Nanobody variants against a Ferroplasmaceae isochorismatase-like protein

The starting design was a 126-residue nanobody (VHH) that sat against a strand and a neighbouring helix of its target, an isochorismatase-like domain-containing protein from Ferroplasmaceae.

Target sequence: MEQNNVILIVDMINDFVTGKFGNKNALNAANRAADVLKYNKMPVVFARDFHIKNDPEFRVWGEHALMNTPASEIYEKLKKYPDFIINKRHYDAFHDTDLDSLLRFLNAKKLYLFGISTDICVMHTASGAFYRNYDVTVVSDLCASIDENNHEDALKKIKINYGYNSIDSEEFKGVIKNE

Starting nanobody: EVQLLESGGGLVQPGGSLRLSCAASGFTLSFFYMSWVRQAPGKGPEWVSGINQIDGSTYYADSVQGRFTISRDNSKNTLYLQMNSLRAEDTAVYYCARSAVEFLGSGDTTLTEKSRGQGTLVTVSS

Here is the predicted structure of the unmutated complex.
């Protein structure tokens, strides 16, 4: 009645889909996400890397996803779907952002989480959601990692450590249809 | 699919009133910053009024302040613009628009128009 399901998309931006860290797994996941979202009525929150110069992550990854550049723009096929955009500078989309307050405004109980990379920003965001008592379902084939083993391991760890199950995009289409 | 359908436009004399409606489908209207935008013949678009989704605060362009009232009915998923004391310069196509909200940090936001309807024509003429 007042409880809402919310879609939370992480980092399907140019640098992770087609740019510096682009890869076939990420591109396929992003294209599948665009197809699935065509009929969606749930609120869509998009959390994206939006770095400033000299962010600490650059020691690990080099410069990427700089704010106000094409690198941090939402992947073209997904640009029309977000209702809310959260700019982040850390793996965990909750860390030092307005994400938690936004989700409370939306009266969000259940999050459908997907994005890039399964084993990095998706997993760390799942941890953030866990500590804030959100229920999360991961949409597994809308997530991607460069390394498929890391992807599968992350899904396993998310289930083991946080109790968050996953569904695939075919099952998620059923969720969208019923909303 | 997200759709916005404006209605209620027409021909009205100066000093008259009209109430515009915007039926929203495919999303919950009350979650978003909603606005009315108008475009007079041969001119660029002009923001008219907006309603903040969080606290329901209303905002108006100086040109319409005190004459127009934006409101919404969440049970009907419908946005309204009550236009009173109409003037010839109010003649325009009126659009209902939905904004995506980008969070800049520390509660700061910016708005980007995500979609608008087909518009409804208001003509104020003797």
């Amino acid at each position: 009645m007042e409880q809402n399901n919310v879609i939370l998309i992480v980092d399907m931006i140019n640098d992770f889909v087609t740019g510096k860290f682009g890869n076939k797994n990420a591109l396929n996941a992003a294209n599948r996400a665009a197809d699935v979202l065509k009929y969606n009525k749930m609120p869509v929150v998009f959390a994206r890397d939006f770095h400033i110069k000299n962010d600490p992550e650059f020691r690990v990854w080099g410069e990427h996803a700089l704010m106000n550049t094409p690198a941090s723009e939402i992947y073209e096929k997904l640009k029309k779907y977000p209702d809310f955009i959260i700019n982040k500078r850390h793996y965990d989309a909750f860390h030092d952002t307005d994400l938690d307050s936004l989700l409370r405004f939306l009266n969000a109980k259940k999050l459908y989480l997907f994005g890039i990379s399964t084993d990095i920003c998706v997993m760390h965001t799942a941890s953030g959601a866990f500590y804030r008592n959100y229920d999360v379902t991961v949409v597994s084939d809308l997530c991607a990692s460069i390394d498929e083993n890391n992807h599968e391991d992350a899904l396993k760890k998310i289930k083991i450590n946080y109790g968050y199950n996953s569904i695939d995009s075919e099952e998620f289409k059923g969720v969208i249809k019923n909303e | 699919e997200v759709q916005l359908l404006e209605s209620g436009g027409g021909l009205v004399q100066p000093g008259g009133s009209l109430r515009l409606s915007c039926a929203a489908s495919g999303f919950t209207l009350s979650f978003f910053y909603m606005s009315w935008v108008r475009q007079a013949p041969g001119k660029g678009p002009e923001w008219v009024s907006g309603i903040n989704q969080i606290d329901g605060s209303t905002y108006y362009a100086d040109s319409v302040q005190g004459r127009f009232t934006i409101s919404r009915d969440n049970s009907k998923n419908t946005l309204y613009l009550q236009m009173n004391s109409l003037r010839a310069e109010d003649t325009a196509v009126y659009y209902c628009a939905r904004s995506a909200v980008e969070f800049l940090g520390s509660g700061d936001t910016t708005l980007t128009e995500k979609s608008r309807g087909q518009g409804t024509l208001v003509t104020v003429s003797s």

All structures here were predicted, and every change in binding was estimated from them by computer, not measured. Residues are numbered sequentially along each chain, without an antibody numbering scheme.

CDR3 ran alongside the target strand, with the backbone of binder Val101 hydrogen bonded to target Asp83 and Ile85, and that of binder Phe103 to target Ile85. The Phe103 ring lay among target Phe84, Ile86, Asp98 and Leu102. Binder Glu102 formed a salt bridge with target Arg48, while binder Arg98 and Lys114 both paired with target Asp83. CDR1 brought Phe31 and Phe32 to the interface, and Gln53 and Ile54 of CDR2 rested on the target's helical Phe105. Each mutant was made from, and compared with, the best design so far, called the incumbent.

1. p.Glu102Asp, in CDR3, was predicted to weaken binding greatly. Besides pairing with target Arg48, the glutamate had lain against target Ile85 and Asn87 and hydrogen bonded to the latter. The mutant could not be placed reliably on the target. Aspartate keeps the charge but is one methylene shorter, which suggested that reach mattered here.

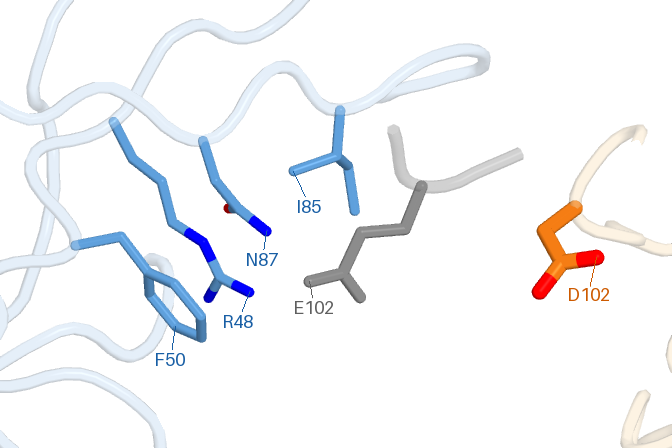
p.Glu102Asp overlaid on the earlier pose, with the old side chain in gray, the new one in orange, and target Arg48, Phe50, Ile85 and Asn87 in blue. Dashes in these pictures mark polar contacts in a single prediction; the discussion ignores those that don't recur across predictions.

2. p.Phe103Asn, at the next CDR3 position, gave a far poorer predicted binder. The ring had occupied a largely hydrophobic patch between target Phe84 and Ile86 on the strand and Leu102 on the helix. No dependable pose emerged with asparagine, whose small polar amide probably could not cover that surface.

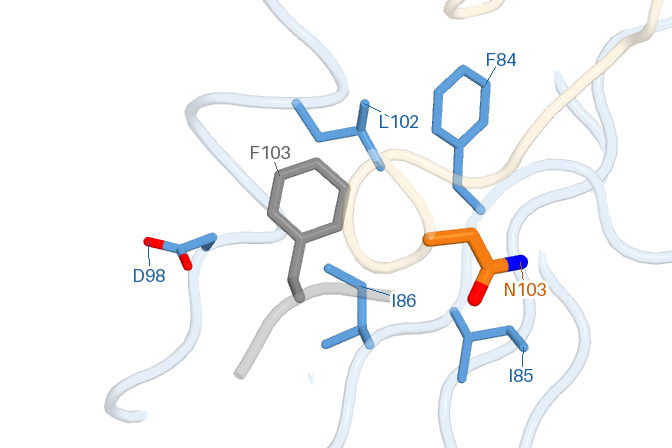
p.Phe103Asn superimposed on the earlier pose, among target Phe84, Ile85, Ile86, Asp98 and Leu102.

3. p.Gln53Ala + p.Ile54Val + p.Ala100Asp + p.Gly107Tyr was predicted to be very harmful. The CDR2 mutations trimmed both side chains resting on target Phe105. In CDR3, an acid replaced an alanine close to target Asp83, and tyrosine replaced a glycine whose backbone had bonded to target Asp98. Lost packing, charge repulsion and a less flexible loop were all plausible causes, but the pose was uncertain and no single mutation could be blamed.

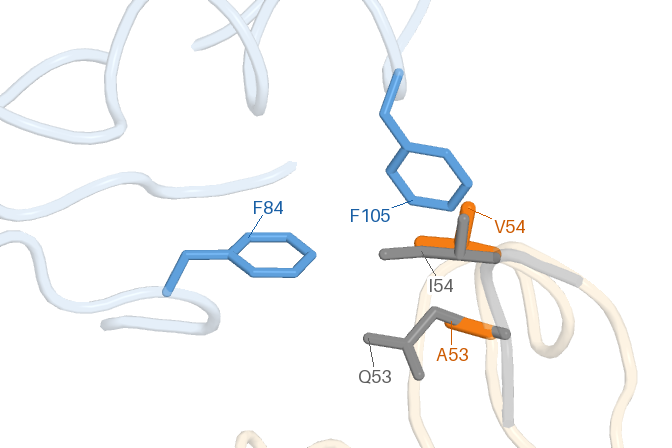
p.Gln53Ala + p.Ile54Val laid onto the earlier pose beside target Phe84 and Phe105.

4. With p.Glu102Leu, predicted binding weakened sharply. Leucine could in principle pack against target Ile85, but it had no means of replacing the salt bridge to target Arg48 or the hydrogen bond to Asn87, and no convincing complex was obtained. Taken with the aspartate mutant, this implied that the position needed both length and a carboxylate.

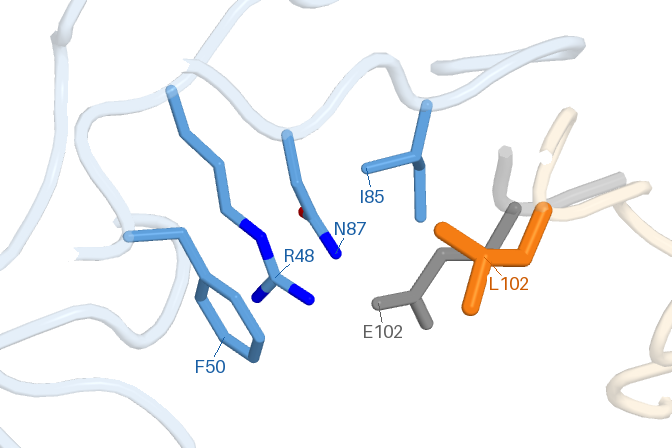
p.Glu102Leu with target Arg48, Phe50, Ile85 and Asn87.

5. p.Ser30Ile, in CDR1, was predicted to be harmless but no help. Serine had only grazed target Phe105, and isoleucine found no consistent partner. Elsewhere, binder Lys114 gained packing on target Pro82, while binder Phe31 lost it on target Pro43. The position seemed peripheral, and the starting design remained the incumbent.

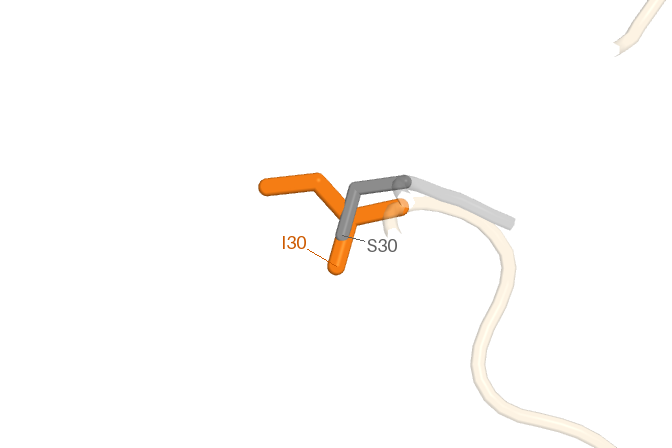
p.Ser30Ile, with no target residue near enough to be drawn.

6. p.Ala100Thr, in CDR3, was predicted to strengthen binding. Alanine had scarcely reached target Pro82 and Asp83, whereas threonine hydrogen bonded to the Pro82 backbone and packed against target Asp83 and Ile85. Binder Phe31 also picked up target Phe105. A slightly larger, beta-branched residue probably filled spare room while suiting the extended backbone of this stretch. The mutant became the incumbent.

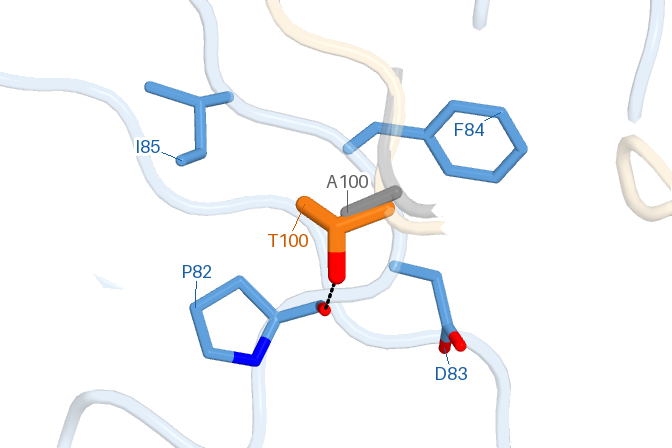
p.Ala100Thr beside target Pro82, Asp83, Phe84 and Ile85.

7. p.Thr28Asn, in CDR1, made a poorer predicted binder and was dropped. A glancing contact with target Glu2 became a hydrogen bond, and binder Phe103 and Leu104 gained packing on target Ser101 and Asp98, respectively. However, binder Glu102 and the Phe103 backbone both lost their hydrogen bonds to target Asn87. The gain at the edge may have been outweighed by a less favorable seating of CDR3.

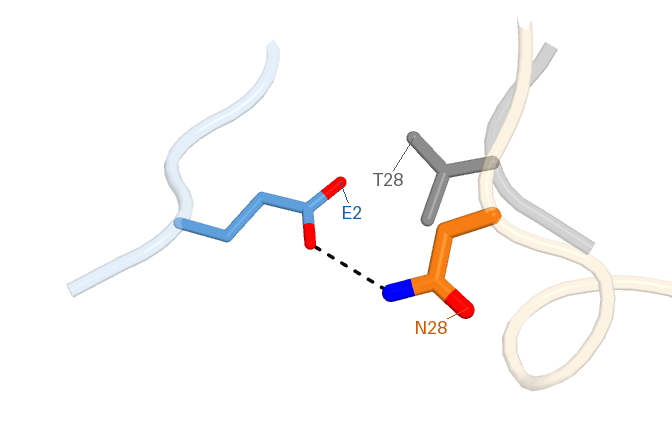
p.Thr28Asn next to target Glu2.

8. p.Leu111Val, further along CDR3, was predicted to strengthen binding greatly. Neither leucine nor valine made lasting contact with the target, and the only addition was binder Val2 settling against target Lys41. The contacts did not explain so large an effect, although a change in the loop's preferred shape was one possibility. Val111 was carried forward with Thr100.

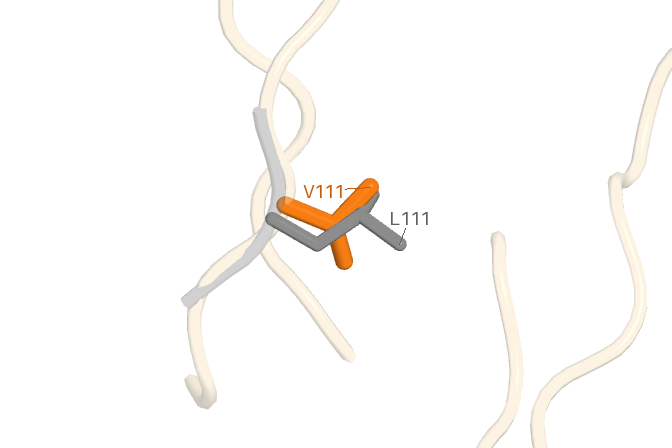
p.Leu111Val, with no target residue within drawing distance.

9. p.Phe31Ile + p.Phe32Tyr + p.Ile54Val + p.Arg98Ile was predicted to be harmful. Binder residue 31 kept target Leu106 but exchanged Phe105 for Pro43, while residue 32 kept target Asp83 and Phe84 but let go of Pro43. Binder Val54 still met target Phe105. The clearest chemical loss was the salt bridge from binder Arg98 to target Asp83, for which isoleucine offered nothing. Packing on target Lys41 and Pro82 also fell away, so the cost could have been shared.

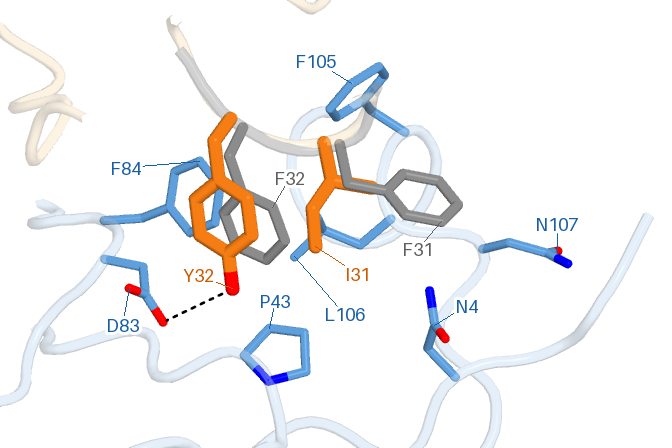
p.Phe31Ile + p.Phe32Tyr among target residues including Pro43, Asp83, Phe84, Phe105 and Leu106.

10. p.Phe32Glu + p.Thr100Arg + p.Val101Tyr + p.Lys114Val produced a much poorer predicted binder. Each of the replaced residues had contacted target Asp83, and the mutant had no trustworthy pose. It put an acid near that aspartate, removed the lysine paired with it, and introduced bulky side chains where CDR3 lay close along the strand. Any of these might have disrupted the fit.

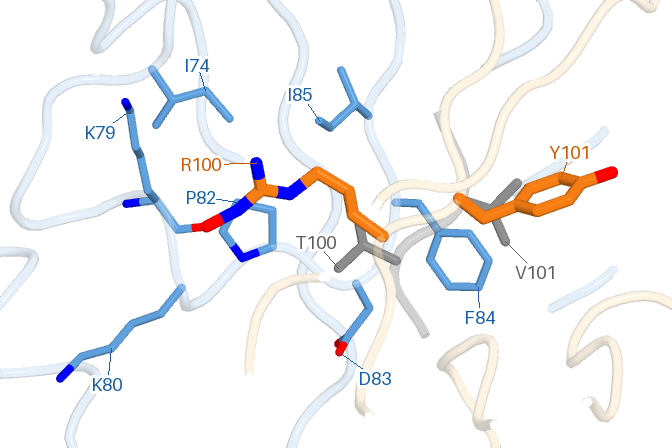
p.Thr100Arg + p.Val101Tyr with nearby target residues, including Pro82, Asp83, Phe84 and Ile85.

11. p.Ile54Arg, in CDR2, left predicted binding about the same. Arginine lay against target Phe105 as isoleucine had, presumably because the long side chain could supply similar packing despite its charged tip. The incumbent was unchanged.

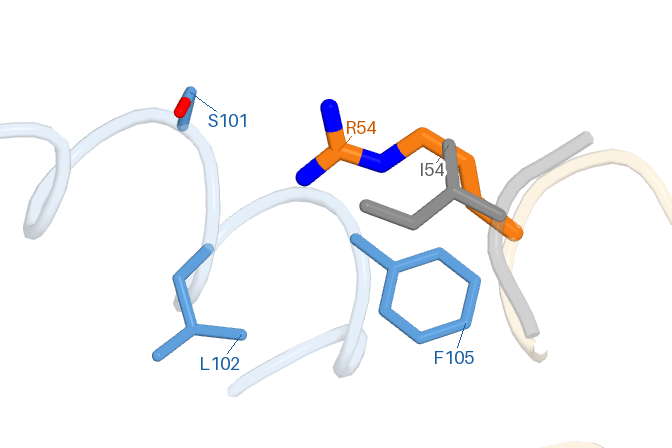
p.Ile54Arg beside target Ser101, Leu102 and Phe105.

12. p.Gly26His + p.Ile54Arg + p.Thr100Val + p.Thr109Tyr was predicted to be helpful. In CDR1, histidine packed against and hydrogen bonded to target Lys41, which glycine had hardly touched. Binder Arg54 kept target Phe105 and this time also bonded to target Ser101. Binder Val100 gave up threonine's hydrogen bond but still fitted against target Pro82 and Ile85, suggesting that shape counted for more than the hydroxyl. Binder residue 109 had no stable contact before or after. Elsewhere, binder Phe31 gained target Asn4 and binder Gln53 gained target Phe84, while binder Val2 left target Lys41. Credit could not be assigned to one mutation, and all four passed into the new incumbent.

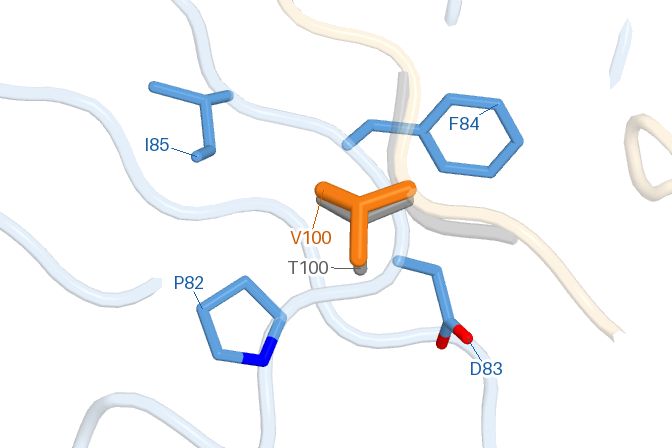
p.Thr100Val alongside target Pro82, Asp83, Phe84 and Ile85.

13. p.Val101Asn, in CDR3, was predicted to weaken binding severely. Asparagine retained the backbone bonds to target Asp83 and Ile85 and the contact with Phe84, so the local contacts did not account for the drop. Valine's hydrophobic surface and preference for strands may have suited the site better than an amide that is costly to bury. CDR1 also loosened, with Thr28, Phe31 and Phe32 losing target Glu2, Asn4 and Pro43, respectively.

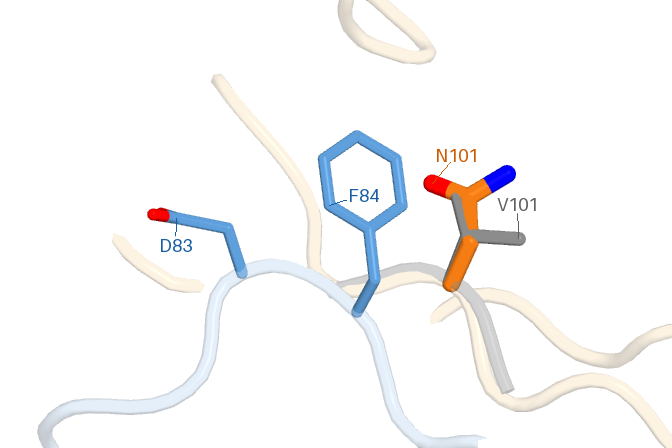
p.Val101Asn against target Asp83 and Phe84.

14. p.Lys114Trp, at the end of CDR3, was a far poorer predicted binder. Lysine had bonded to the backbone of target Tyr81, lain along Tyr81, Pro82 and Asp83, and formed a salt bridge with that aspartate. Tryptophan rested on target Lys79 and Lys80 instead. Binder Gly107 gained a backbone bond to target Asp98, while binder Gln53 lost target Phe84. The large ring apparently could not substitute for a slender side chain with a well-placed positive charge.

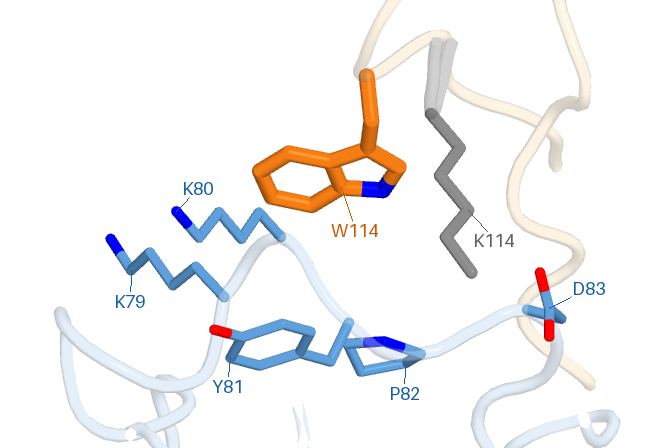
p.Lys114Trp with the target stretch from Lys79 to Asp83.

15. p.Ser30Tyr + p.Arg98His + p.Ser99Tyr + p.Val100Asn was predicted to be highly harmful. Binder Tyr30 reached target Pro43 and Leu106, but its neighbour Phe31 lost target Asn4 and Phe105, and binder Thr28 lost target Glu2. In CDR3, His98 did not maintain the salt bridge to target Asp83, Tyr99 merely brushed that residue as serine had, and Asn100 gave up valine's packing on target Pro82 and Ile85. New backbone bonds from binder Gly105 and Gly107 to target Asp98 evidently did not compensate, though the individual costs could not be separated.

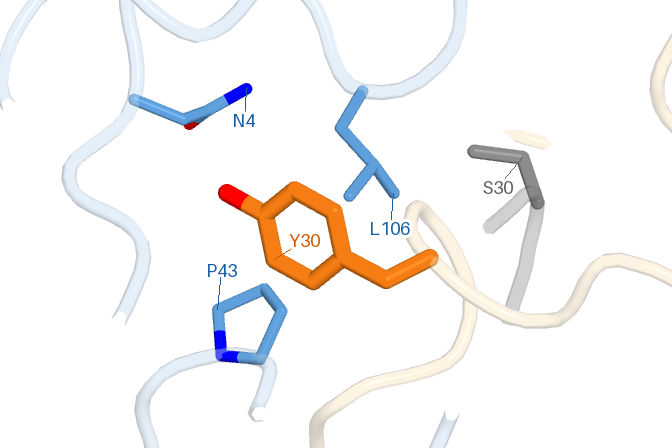
p.Ser30Tyr near target Asn4, Pro43 and Leu106, with the old binder overlaid on the new pose.

16. p.Phe103Thr was predicted to weaken binding. Threonine preserved the backbone bonds to target Ile85 and Asn87 and still touched Asp98, but it no longer reached target Phe84, Ile86 or Leu102. Binder Arg54 gained a salt bridge to target Asp98, while binder Thr28 and Gln53 lost target Glu2 and Phe84, respectively. As with asparagine at this position, the likely problem was leaving the hydrophobic patch uncovered.

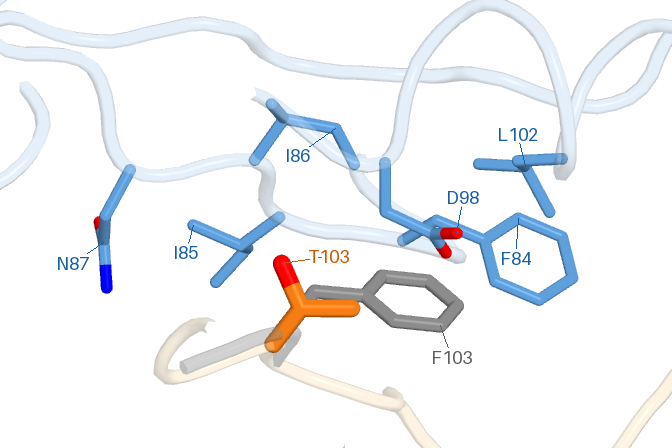
p.Phe103Thr among target Phe84, Ile85, Ile86, Asn87, Asp98 and Leu102.

17. p.Arg54Trp, in CDR2, gave a poorer predicted binder. Tryptophan packed against target Leu102 as well as Phe105, but the hydrogen bond to target Ser101 disappeared. Binder Gln53 and Val100 also lost their packing on target Phe84 and Pro82, respectively, although binder Gly107 bonded to target Asp98. Since isoleucine had earlier served about as well as arginine, the rigid bulk of the ring was a likelier cause than the missing charge.

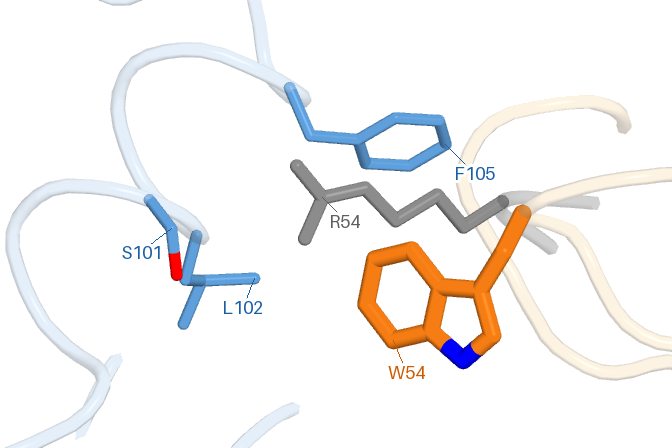
p.Arg54Trp beside target Ser101, Leu102 and Phe105.

18. p.Glu102Asp, now made in the current incumbent, was predicted to be harmful, though less so than in the starting design. This time the complex held, and aspartate kept the salt bridge to target Arg48, the contact with Ile85 and the hydrogen bond to Asn87. It lost the packing against target Asn87, and binder Lys114 lost target Pro82. The intervening mutations may have cushioned the change, but the longer acid still seemed to fit better.

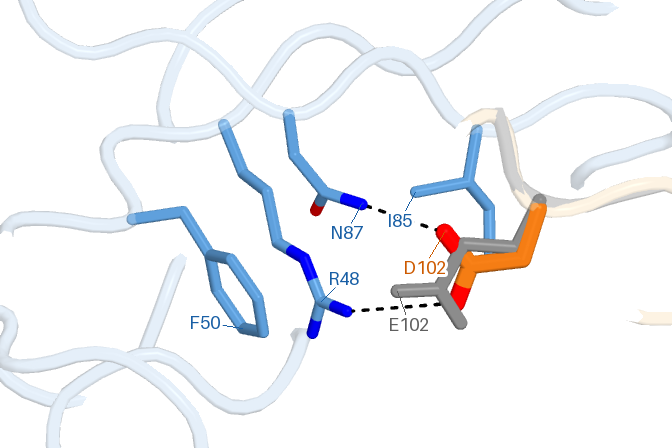
p.Glu102Asp with target Arg48, Phe50, Ile85 and Asn87.

The best design overall was mutant 12, which differed from the start by p.Gly26His + p.Ile54Arg + p.Ala100Val + p.Thr109Tyr + p.Leu111Val. It was a far better predicted binder than the starting nanobody, and its interface was modelled with confidence.

Final nanobody: EVQLLESGGGLVQPGGSLRLSCAASHFTLSFFYMSWVRQAPGKGPEWVSGINQRDGSTYYADSVQGRFTISRDNSKNTLYLQMNSLRAEDTAVYYCARSVVEFLGSGDYTVTEKSRGQGTLVTVSS

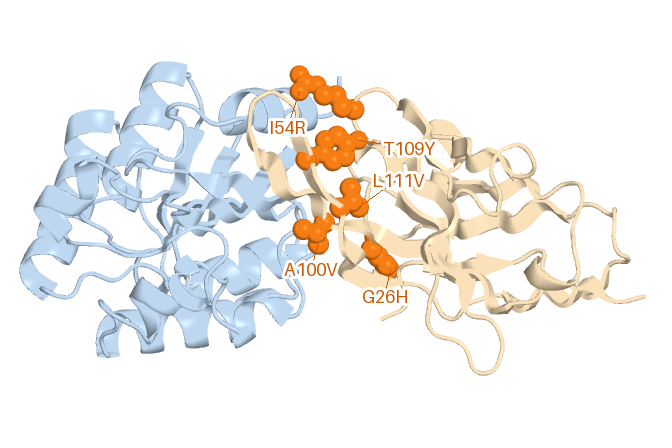
The whole final complex, with the target in pale blue, the binder in pale orange and the side chains that differ from the start as orange spheres.

Against this target, the predictions favored a CDR3 paired backbone to backbone with target Asp83 and Ile85. Along that stretch the binder did best with a compact, beta-branched threonine or valine at 100, valine at 101, glutamate at 102 to reach target Arg48 and Asn87, and phenylalanine at 103 to cover the hydrophobic patch between strand and helix. Positive charge near target Asp83 was also favored, from binder Lys114 and probably Arg98, although the latter was only ever changed alongside other residues.

Around this core, the preferred binder kept Phe31 and Phe32 and set arginine at 54 against target Phe105, where isoleucine had done comparably. Valine was strongly preferred to leucine at binder position 111 despite making no steady contact, whereas His26 and Tyr109 were supported only as part of a group. The predictions argued against shortening or neutralizing binder Glu102, putting small polar residues at 101 or 103, and placing tryptophan at 54 or 114. New contacts at the rim did not make up for disrupting the interactions along the target strand.